Side-chain variants of a minibinder against a B12-binding domain

The target was a B12-binding domain-containing protein from Streptomyces.

Target sequence: MVHSQHGLHVLVCGGVSDAHTWNLVCLQLLLEEAGHRVTNLGPCVTEELLARECLTRGPDAVVIGSVNGHGYQDGLRAVRRLRSEPSLAAVPVVVGGRLGVAGVRDADAADALRTAGCAAVFDDGDLEAFRVWVRRLARRRTRDRADVPRVTGGARR

Starting binder sequence: SEYDPLVGKFMDQVDEPERQHAAGEITLDQLLQKIYEHLKEHLAELRNAEDPQDYPRFLKGVF

Co-folded model of the target and the binder:
């Protein structure tokens, strides 16, 4: 009920090489608690499957989570594929998690993701930064929705 | 493993469902549901933990 006004539809998936599921379910729970609807595609999602699901479901955002140390590479494949699809060009995509080998952050790889069209990279364990990003997106979507012009004062929803 | 201890403790609870899925004994949806229920309980536990840093520390391994 509350989330219908500010709720996003978020598609969550793992990187193509990453079989972990728990991190994706955690992202799902946190997004649902914030009032968003989540489609969780699970682990090992290829860029082709991701593109097809995005075209079919029309999500407001895509969140790629990875914890196996290959998340920068897997994310880059996914972002490039989504940006090659004209009808998905405006759908924000973010990549996050324990993206580097042994958790080592790779600034060049993060920059490559952004250059390829990734809206943000969350690779330092700062979940609050992710929550802020989602909240800003939700507010932007609310402002962009067309409202019926008000013809009387005091009408409320 | 190399995870924060709080993540490692949770992973012990989901090792068997993950093994079952890899072996074809349960579906992806069944695996995700089992993880969902365990994780709801674990996050609630962390939110009520004596150390208020347990919750954000666990989440650092997620995203």
């Amino acid at each position: 009920m509350v989330h219908s006004q500010h709720g996003l539809h978020v598609l969550v998936c793992g990187g193509v090489s990453d079989a972990h599921t728990w991190n994706l379910v955690c992202l799902q729970l946190l997004l649902e608690e914030a009032g968003h609807r989540v489609t969780n595609l699970g682990p090992c999602v290829t860029e082709e499957l991701l593109a097809r699901e995005c075209l079919t479901r029309g999500p407001d955002a895509v969140v790629i989570g990875s914890v196996n140390g290959h998340g920068y590479q897997d994310g880059l494949r996914a972002v490039r594929r989504l940006r090659s699809e004209p009808s998905l060009a405006a759908v924000p995509v973010v990549v996050g998690g324990r993206l580097g080998v042994a958790g080592v952050r790779d600034a060049d790889a993060a920059d490559a993701l952004r250059t390829a069209g990734c809206a943000a990279v969350f690779d330092d364990g700062d979940l609050e930064a992710f929550r802020v990003w989602v909240r800003r997106l939700a507010r932007r979507r609310t402002r962009d929705r067309a409202d019926v012009p008000r013809v009387t004062g005091g009408a409320r929803r | 493993s190399e995870y924060d201890p709080l993540v490692g403790k949770f992973m012990d609870q989901v090792d068997e469902p993950e093994r079952q899925h890899a072996a074809g004994e349960i579906t992806l949806d069944q695996l995700l549901q089992k993880i969902y229920e365990h994780l709801k309980e674990h996050l609630a536990e962390l939110r009520n933990a004596e150390d208020p840093q347990d919750y954000p520390r666990f989440l650092k391994g997620v995203f």

All structures and binding effects described here were computed, not measured.

1. L32Y scored far below the starting design, which served as the first template. In the binder's second helix, leucine had rested against target T21. Tyrosine kept that contact and reached target G42, while binder E18 lost its hydrogen bond to T21. The larger ring may have disturbed the local fit despite touching more of the target. Leucine was retained.

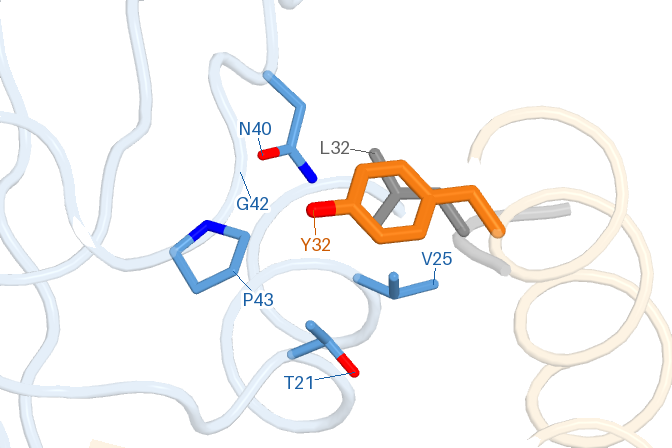
L32Y, with the old side chain in gray, the new one in orange, and target T21, V25, N40, G42 and P43 in blue. Throughout, dashed lines are the polar contacts of just the one model drawn; only those that persist from model to model count as bonds in the text.

2. With G61I, predicted binding was essentially unchanged. Glycine, in the third helix, had grazed target W22 and V67, whereas isoleucine found no lasting partner. Binder F63 meanwhile exchanged contacts with target V63 and G96 for one with L127. The added hydrophobic bulk apparently had nothing to pack against, and it was not kept.

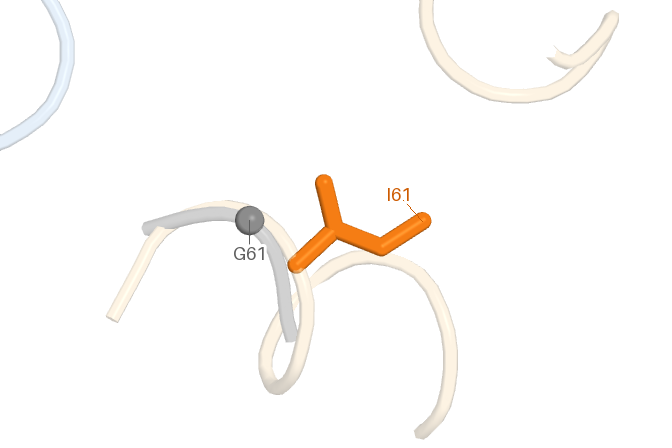
G61I, with the old binder laid onto the new pose and no target residue near enough to draw.

3. Predicted affinity fell sharply with D12S+D54F, and the pair was dropped. These positions, in the first and third helices, had no stable contact with the target before or after. The mutations removed two negative charges and added an aromatic ring, but the contacts did not explain the loss.

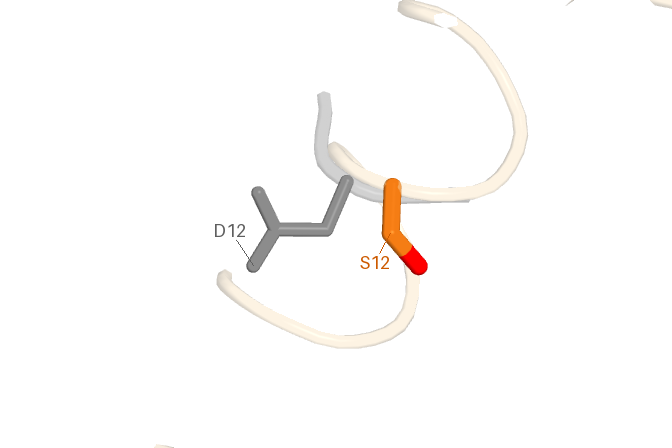
D12S, with no target residue close enough to be shown.

4. The predicted effect of E37P was positive, and this variant became the template. Neither residue at this second-helix position engaged the target. Elsewhere, binder V14 gained packing against target W22, and binder E18 met target H20 and moved its hydrogen bond to the backbone of T21. Binder L32 and Y36 lost contact with target T21 and Q28, respectively. Proline lacks a backbone amide hydrogen and often bends a helix, so it may have helped by changing how the binder was seated.

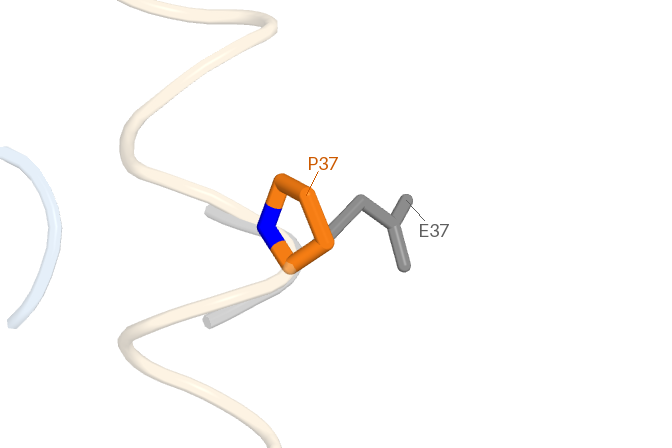
E37P, with no target residue within drawing range.

5. L43I+F63D was far inferior by the score and was discarded. L43, in the second helix, had only brushed target C26 and L29. The binder's terminal F63 had occupied a largely hydrophobic pocket formed by target L27, V63, G65, V95, G96, F122 and F130, with a backbone hydrogen bond to G97. The variant could not be placed reliably on the target, so its contacts were unknown. The cost of burying a charged aspartate was a plausible cause, although the two mutations were not separated.

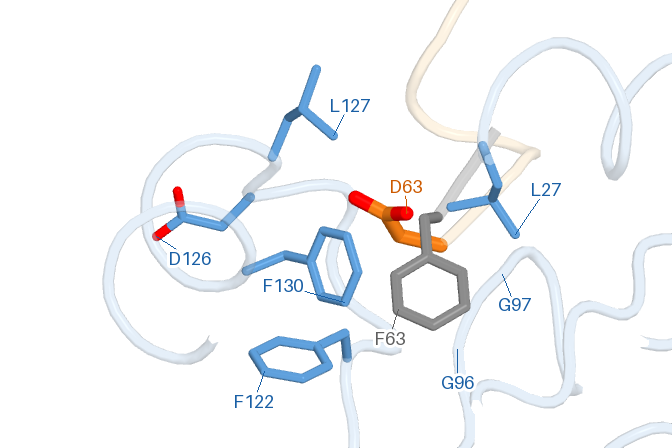
F63D, with target L27, G96, G97, F122, D126, L127 and F130.

6. K60Q scored about level with the template, which kept its lysine. Both side chains lay against target G125 from the third helix, and binder Y36 regained its contact with target Q28. The positive charge seemed unnecessary for this simple packing contact.

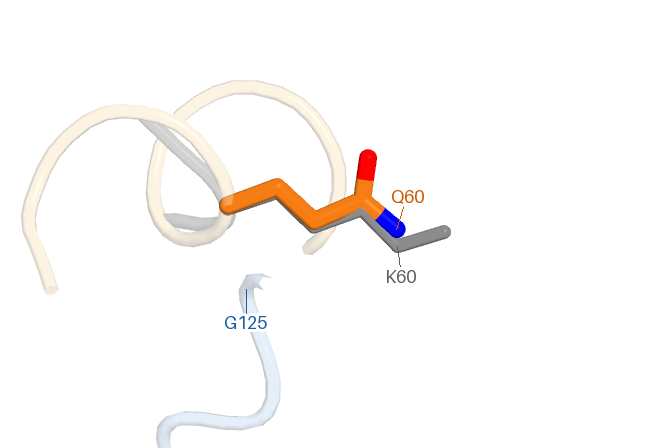
K60Q beside target G125.

7. Predicted affinity rose with P5R, which joined E37P in the template. Neither proline nor arginine made a persistent target contact from this position near the start of the first helix, so the interface offered no direct explanation. A change in local backbone preference or in the binder's overall charge could have contributed.

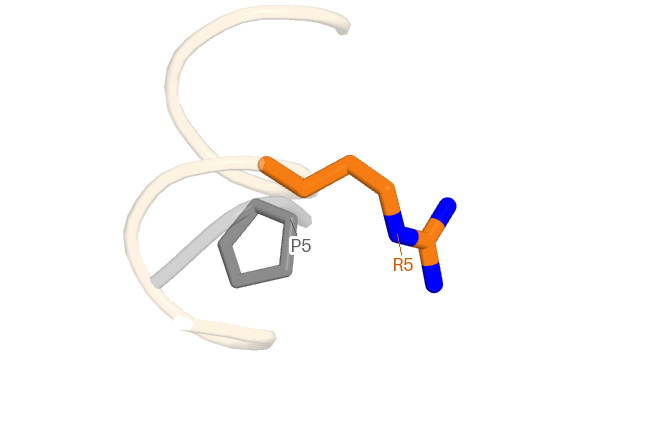
P5R, with no target residue near enough to appear.

8. L39A+E41V scored above the template, and both second-helix mutations were carried forward. Leucine had packed against target V25, C26 and L29, which alanine only skimmed; position 41 stayed out of the interface. New contacts formed between binder F10 and target C26, binder Y36 and target Q28, and binder L43 and target L29, while binder I35 left target W22. The smaller side chain may have let its neighbors settle against the target helix, but a contribution from E41V could not be excluded.

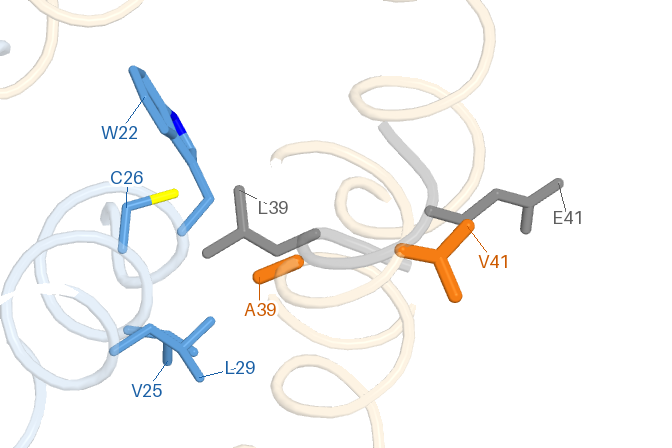
L39A+E41V, with target W22, V25, C26 and L29.

9. Predicted binding was greatly reduced by I35W+Y36R, and neither mutation was kept. In the second helix, I35 had contacted target T21 and V25; tryptophan formed a hydrogen bond to T21 and lay against W22 and V25. Binder Y36 had covered target V25, Q28 and L29 while hydrogen-bonding to E32, whereas arginine made only a salt bridge to E32. Binder E18 also gained a hydrogen bond to target T21. The new polar interactions may have been outweighed by the lost tyrosine packing, the bulk of tryptophan, or both.

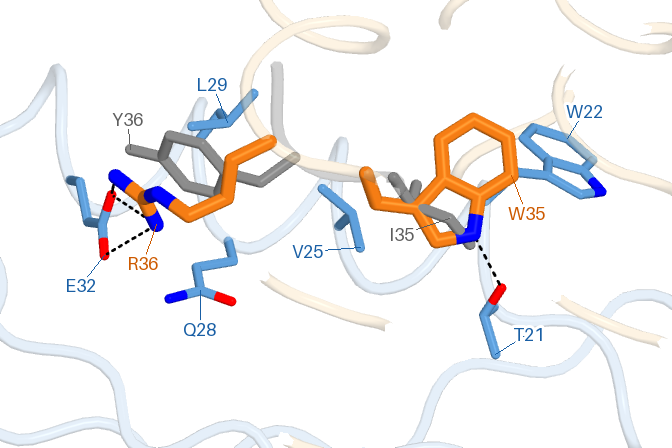
I35W+Y36R, with target T21, W22, V25, Q28, L29 and E32.

10. F63A left predicted binding about the same. The terminal alanine gave up the ring's extensive pocket contacts and made only glancing ones, including with target L27, F122 and L127. Binder I35 and L59 gained contacts with target W22 and L30, respectively, and binder V62 lost target N23. Either the new packing compensated, or filling the pocket mattered less than its appearance suggested. The template retained F63.

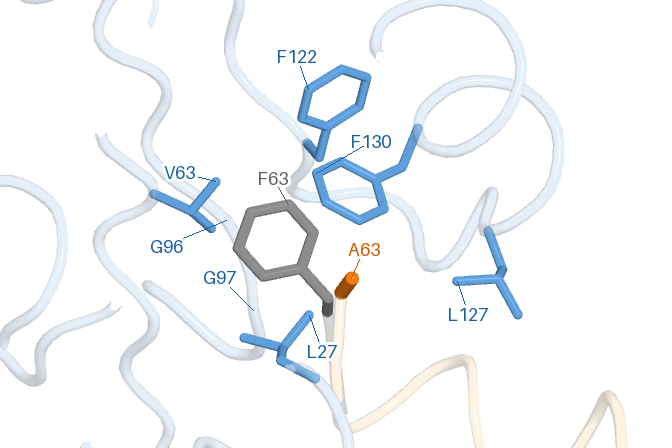
F63A, with target L27, V63, G96, G97, F122, L127 and F130.

11. The predicted effect of D54L+G61H was roughly neutral, and the template stood. Of these third-helix positions, 54 remained out of contact, while histidine at 61 lightly touched target W22 and V67, as glycine had, and also R98. Binder V62 lost its contact with target N23. Removing the charge at 54 was tolerated here, which suggested that the loss in variant 3 involved D12S or phenylalanine in particular.

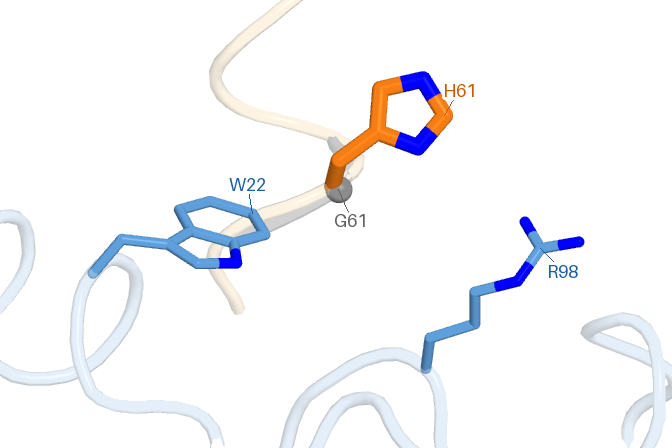
G61H, with target W22 and R98.

12. E18D+A39Y had a strongly negative predicted effect and was set aside. From the first helix, E18 had packed against target H20 and T21 and accepted hydrogen bonds from the backbone of T21 and W22; the shorter aspartate held none of these contacts. Tyrosine at 39 pressed against target W22, V25 and C26, while binder F10 lost W22 and C26 and binder M11 lost W22. Binder V62 and F63 picked up target W22 and V94, respectively. The large ring may have displaced the first helix from its hydrophobic patch, though neither mutation was tested alone.

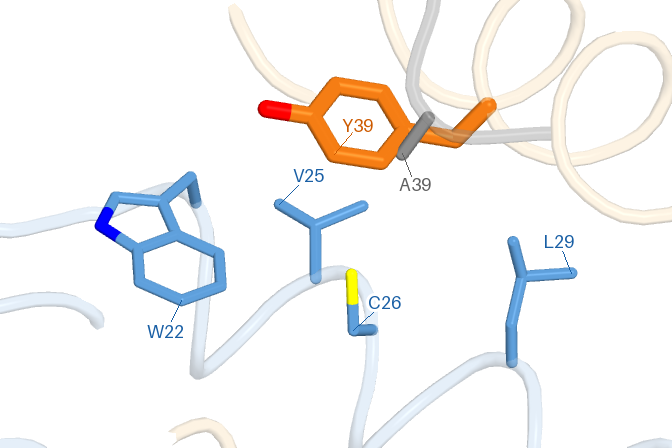
A39Y, with target W22, V25, C26 and L29.

13. With F63E, predicted affinity fell steeply, and phenylalanine stayed. Glutamate made none of the pocket contacts and merely grazed target R98, while the adjacent binder V62 lost target C26 and L27. Since alanine had been tolerated, the missing ring was an insufficient explanation. More probably, a charged side chain was unsuited to the nonpolar pocket and drew the end of the chain away, a reading also consistent with the F63D variant.

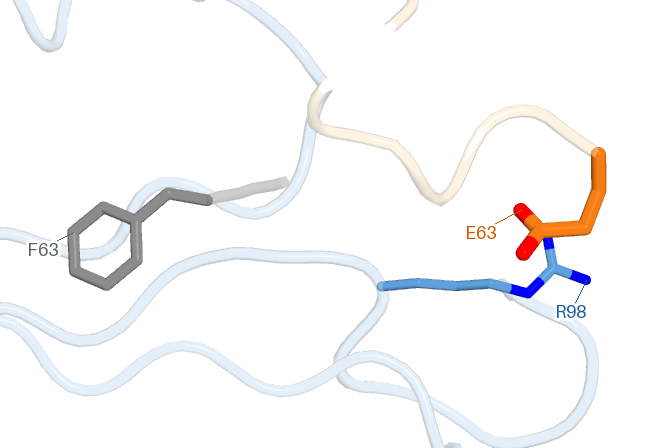
F63E and target R98, with the old binder laid onto the new pose.

14. E18T was comparable to the template by the score and was not adopted. Threonine lost glutamate's packing against target H20 and T21 and its hydrogen bonds to the target backbone, making only faint contact with A19. Those bonds apparently offered little net gain, perhaps because polar groups must give up water to form them. This made A39Y the likelier source of the loss in variant 12, without clearing aspartate itself.

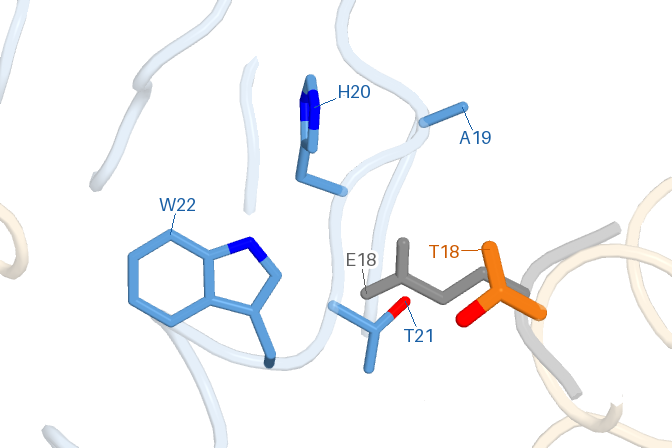
E18T, with target A19, H20, T21 and W22.

15. F10L+V62Y scored below the template and was not carried forward. In the first helix, leucine only brushed target W22 and C26, where phenylalanine had packed. In the third, valine had fitted against target N23, C26 and L27, whereas tyrosine sat loosely near W22, N23, V67 and G97. Binder I35 and L43 gained target W22 and L30, respectively, and binder F63 lost target G65. One replacement may have been too small and the other too large, but their shares of the loss were unresolved.

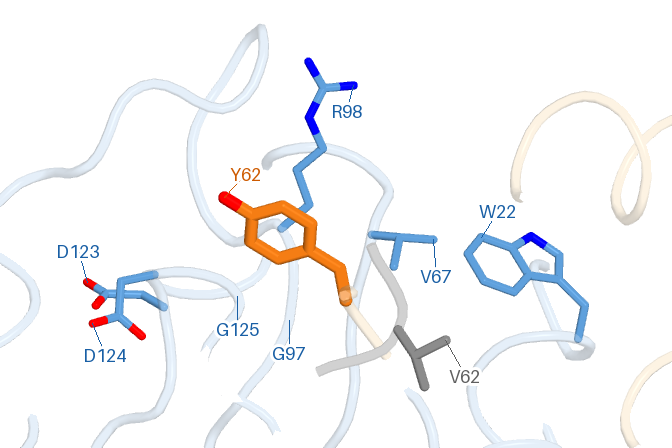
V62Y, with target W22, V67, G97, R98, D123, D124 and G125.

16. Predicted binding was practically unchanged by L32I, so leucine remained. Both isomers contacted target N40 from the second helix, and binder I35 regained target W22. Set beside L32Y, which was made on an earlier template, this suggested that the site accepted a change in branching more readily than a large aromatic ring.

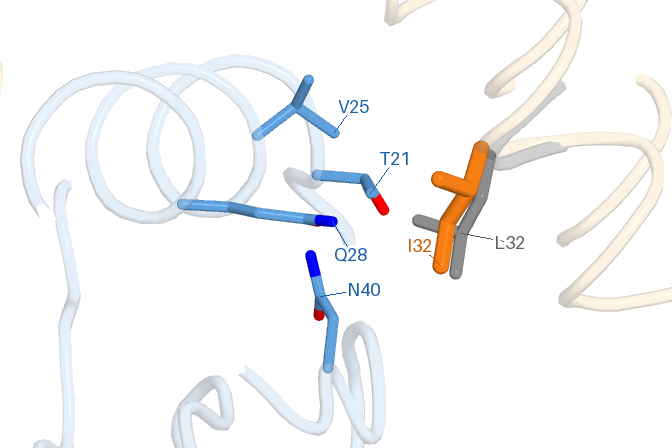
L32I, with target T21, V25, Q28 and N40.

17. L28K made no appreciable difference to predicted affinity and was not retained. Near the start of the second helix, lysine lay against target L41 and G42 just as leucine had. Its methylene chain probably supplied similar packing while leaving the charged tip in water.

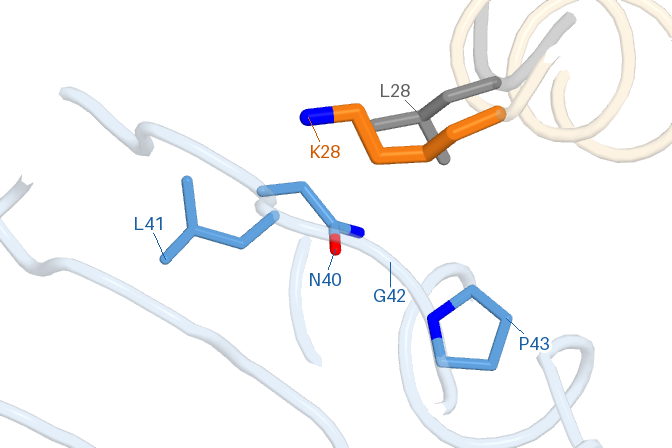
L28K, with target N40, L41, G42 and P43.

The best design was variant 8, which carried P5R+E37P+L39A+E41V and scored far above the starting design. Its interface was modelled with confidence.

Final binder sequence: SEYDRLVGKFMDQVDEPERQHAAGEITLDQLLQKIYPHAKVHLAELRNAEDPQDYPRFLKGVF

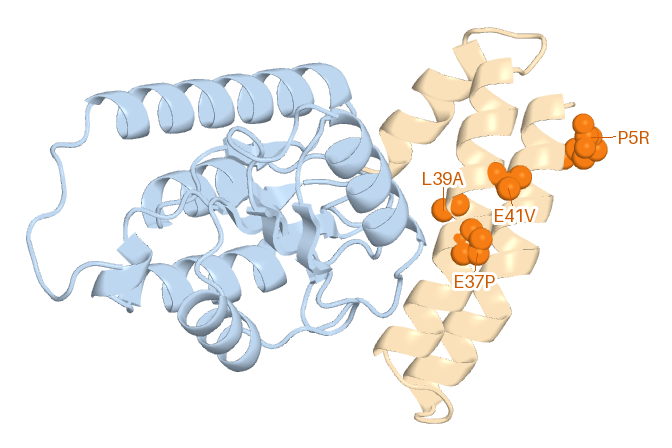
The final complex, with the target in pale blue, the binder in pale orange, and the side chains of P5R+E37P+L39A+E41V as orange spheres.

The predictions favored a mostly hydrophobic binder face fitted around the target helix bearing W22, V25, C26 and L29. Binder F10, M11, V14 and F58 gathered around target W22, while binder I35, Y36, K40 and L43 covered the stretch from target T21 to L29. Binder Y36 and R47 added a hydrogen bond to target E32 and a salt bridge to target E33, respectively. Binder V62 met the same helix, and F63 filled the adjoining pocket. Several of these positions were never varied, so their importance rested on the modelled contacts alone.

The favored combination had aromatic residues at binder positions 10 and 36, medium-sized aliphatic residues at 32, 35 and 62, and a small one at 39, although much of that evidence came from paired mutations. Position 63 accepted a nonpolar residue, large or small, and positions 18, 28, 60 and 61 each tolerated a change in chemistry. Away from the interface, the predictions favored R5 and P37, with V41 accompanying A39. They argued against an acidic residue at 63 and tyrosine at 32 and, less certainly, against bulky rings at 35, 39 or 62, arginine at 36, and the unexplained D12S+D54F pair. Across the series, the fit of the whole face appeared to matter more for predicted affinity than extra contacts made by any one side chain.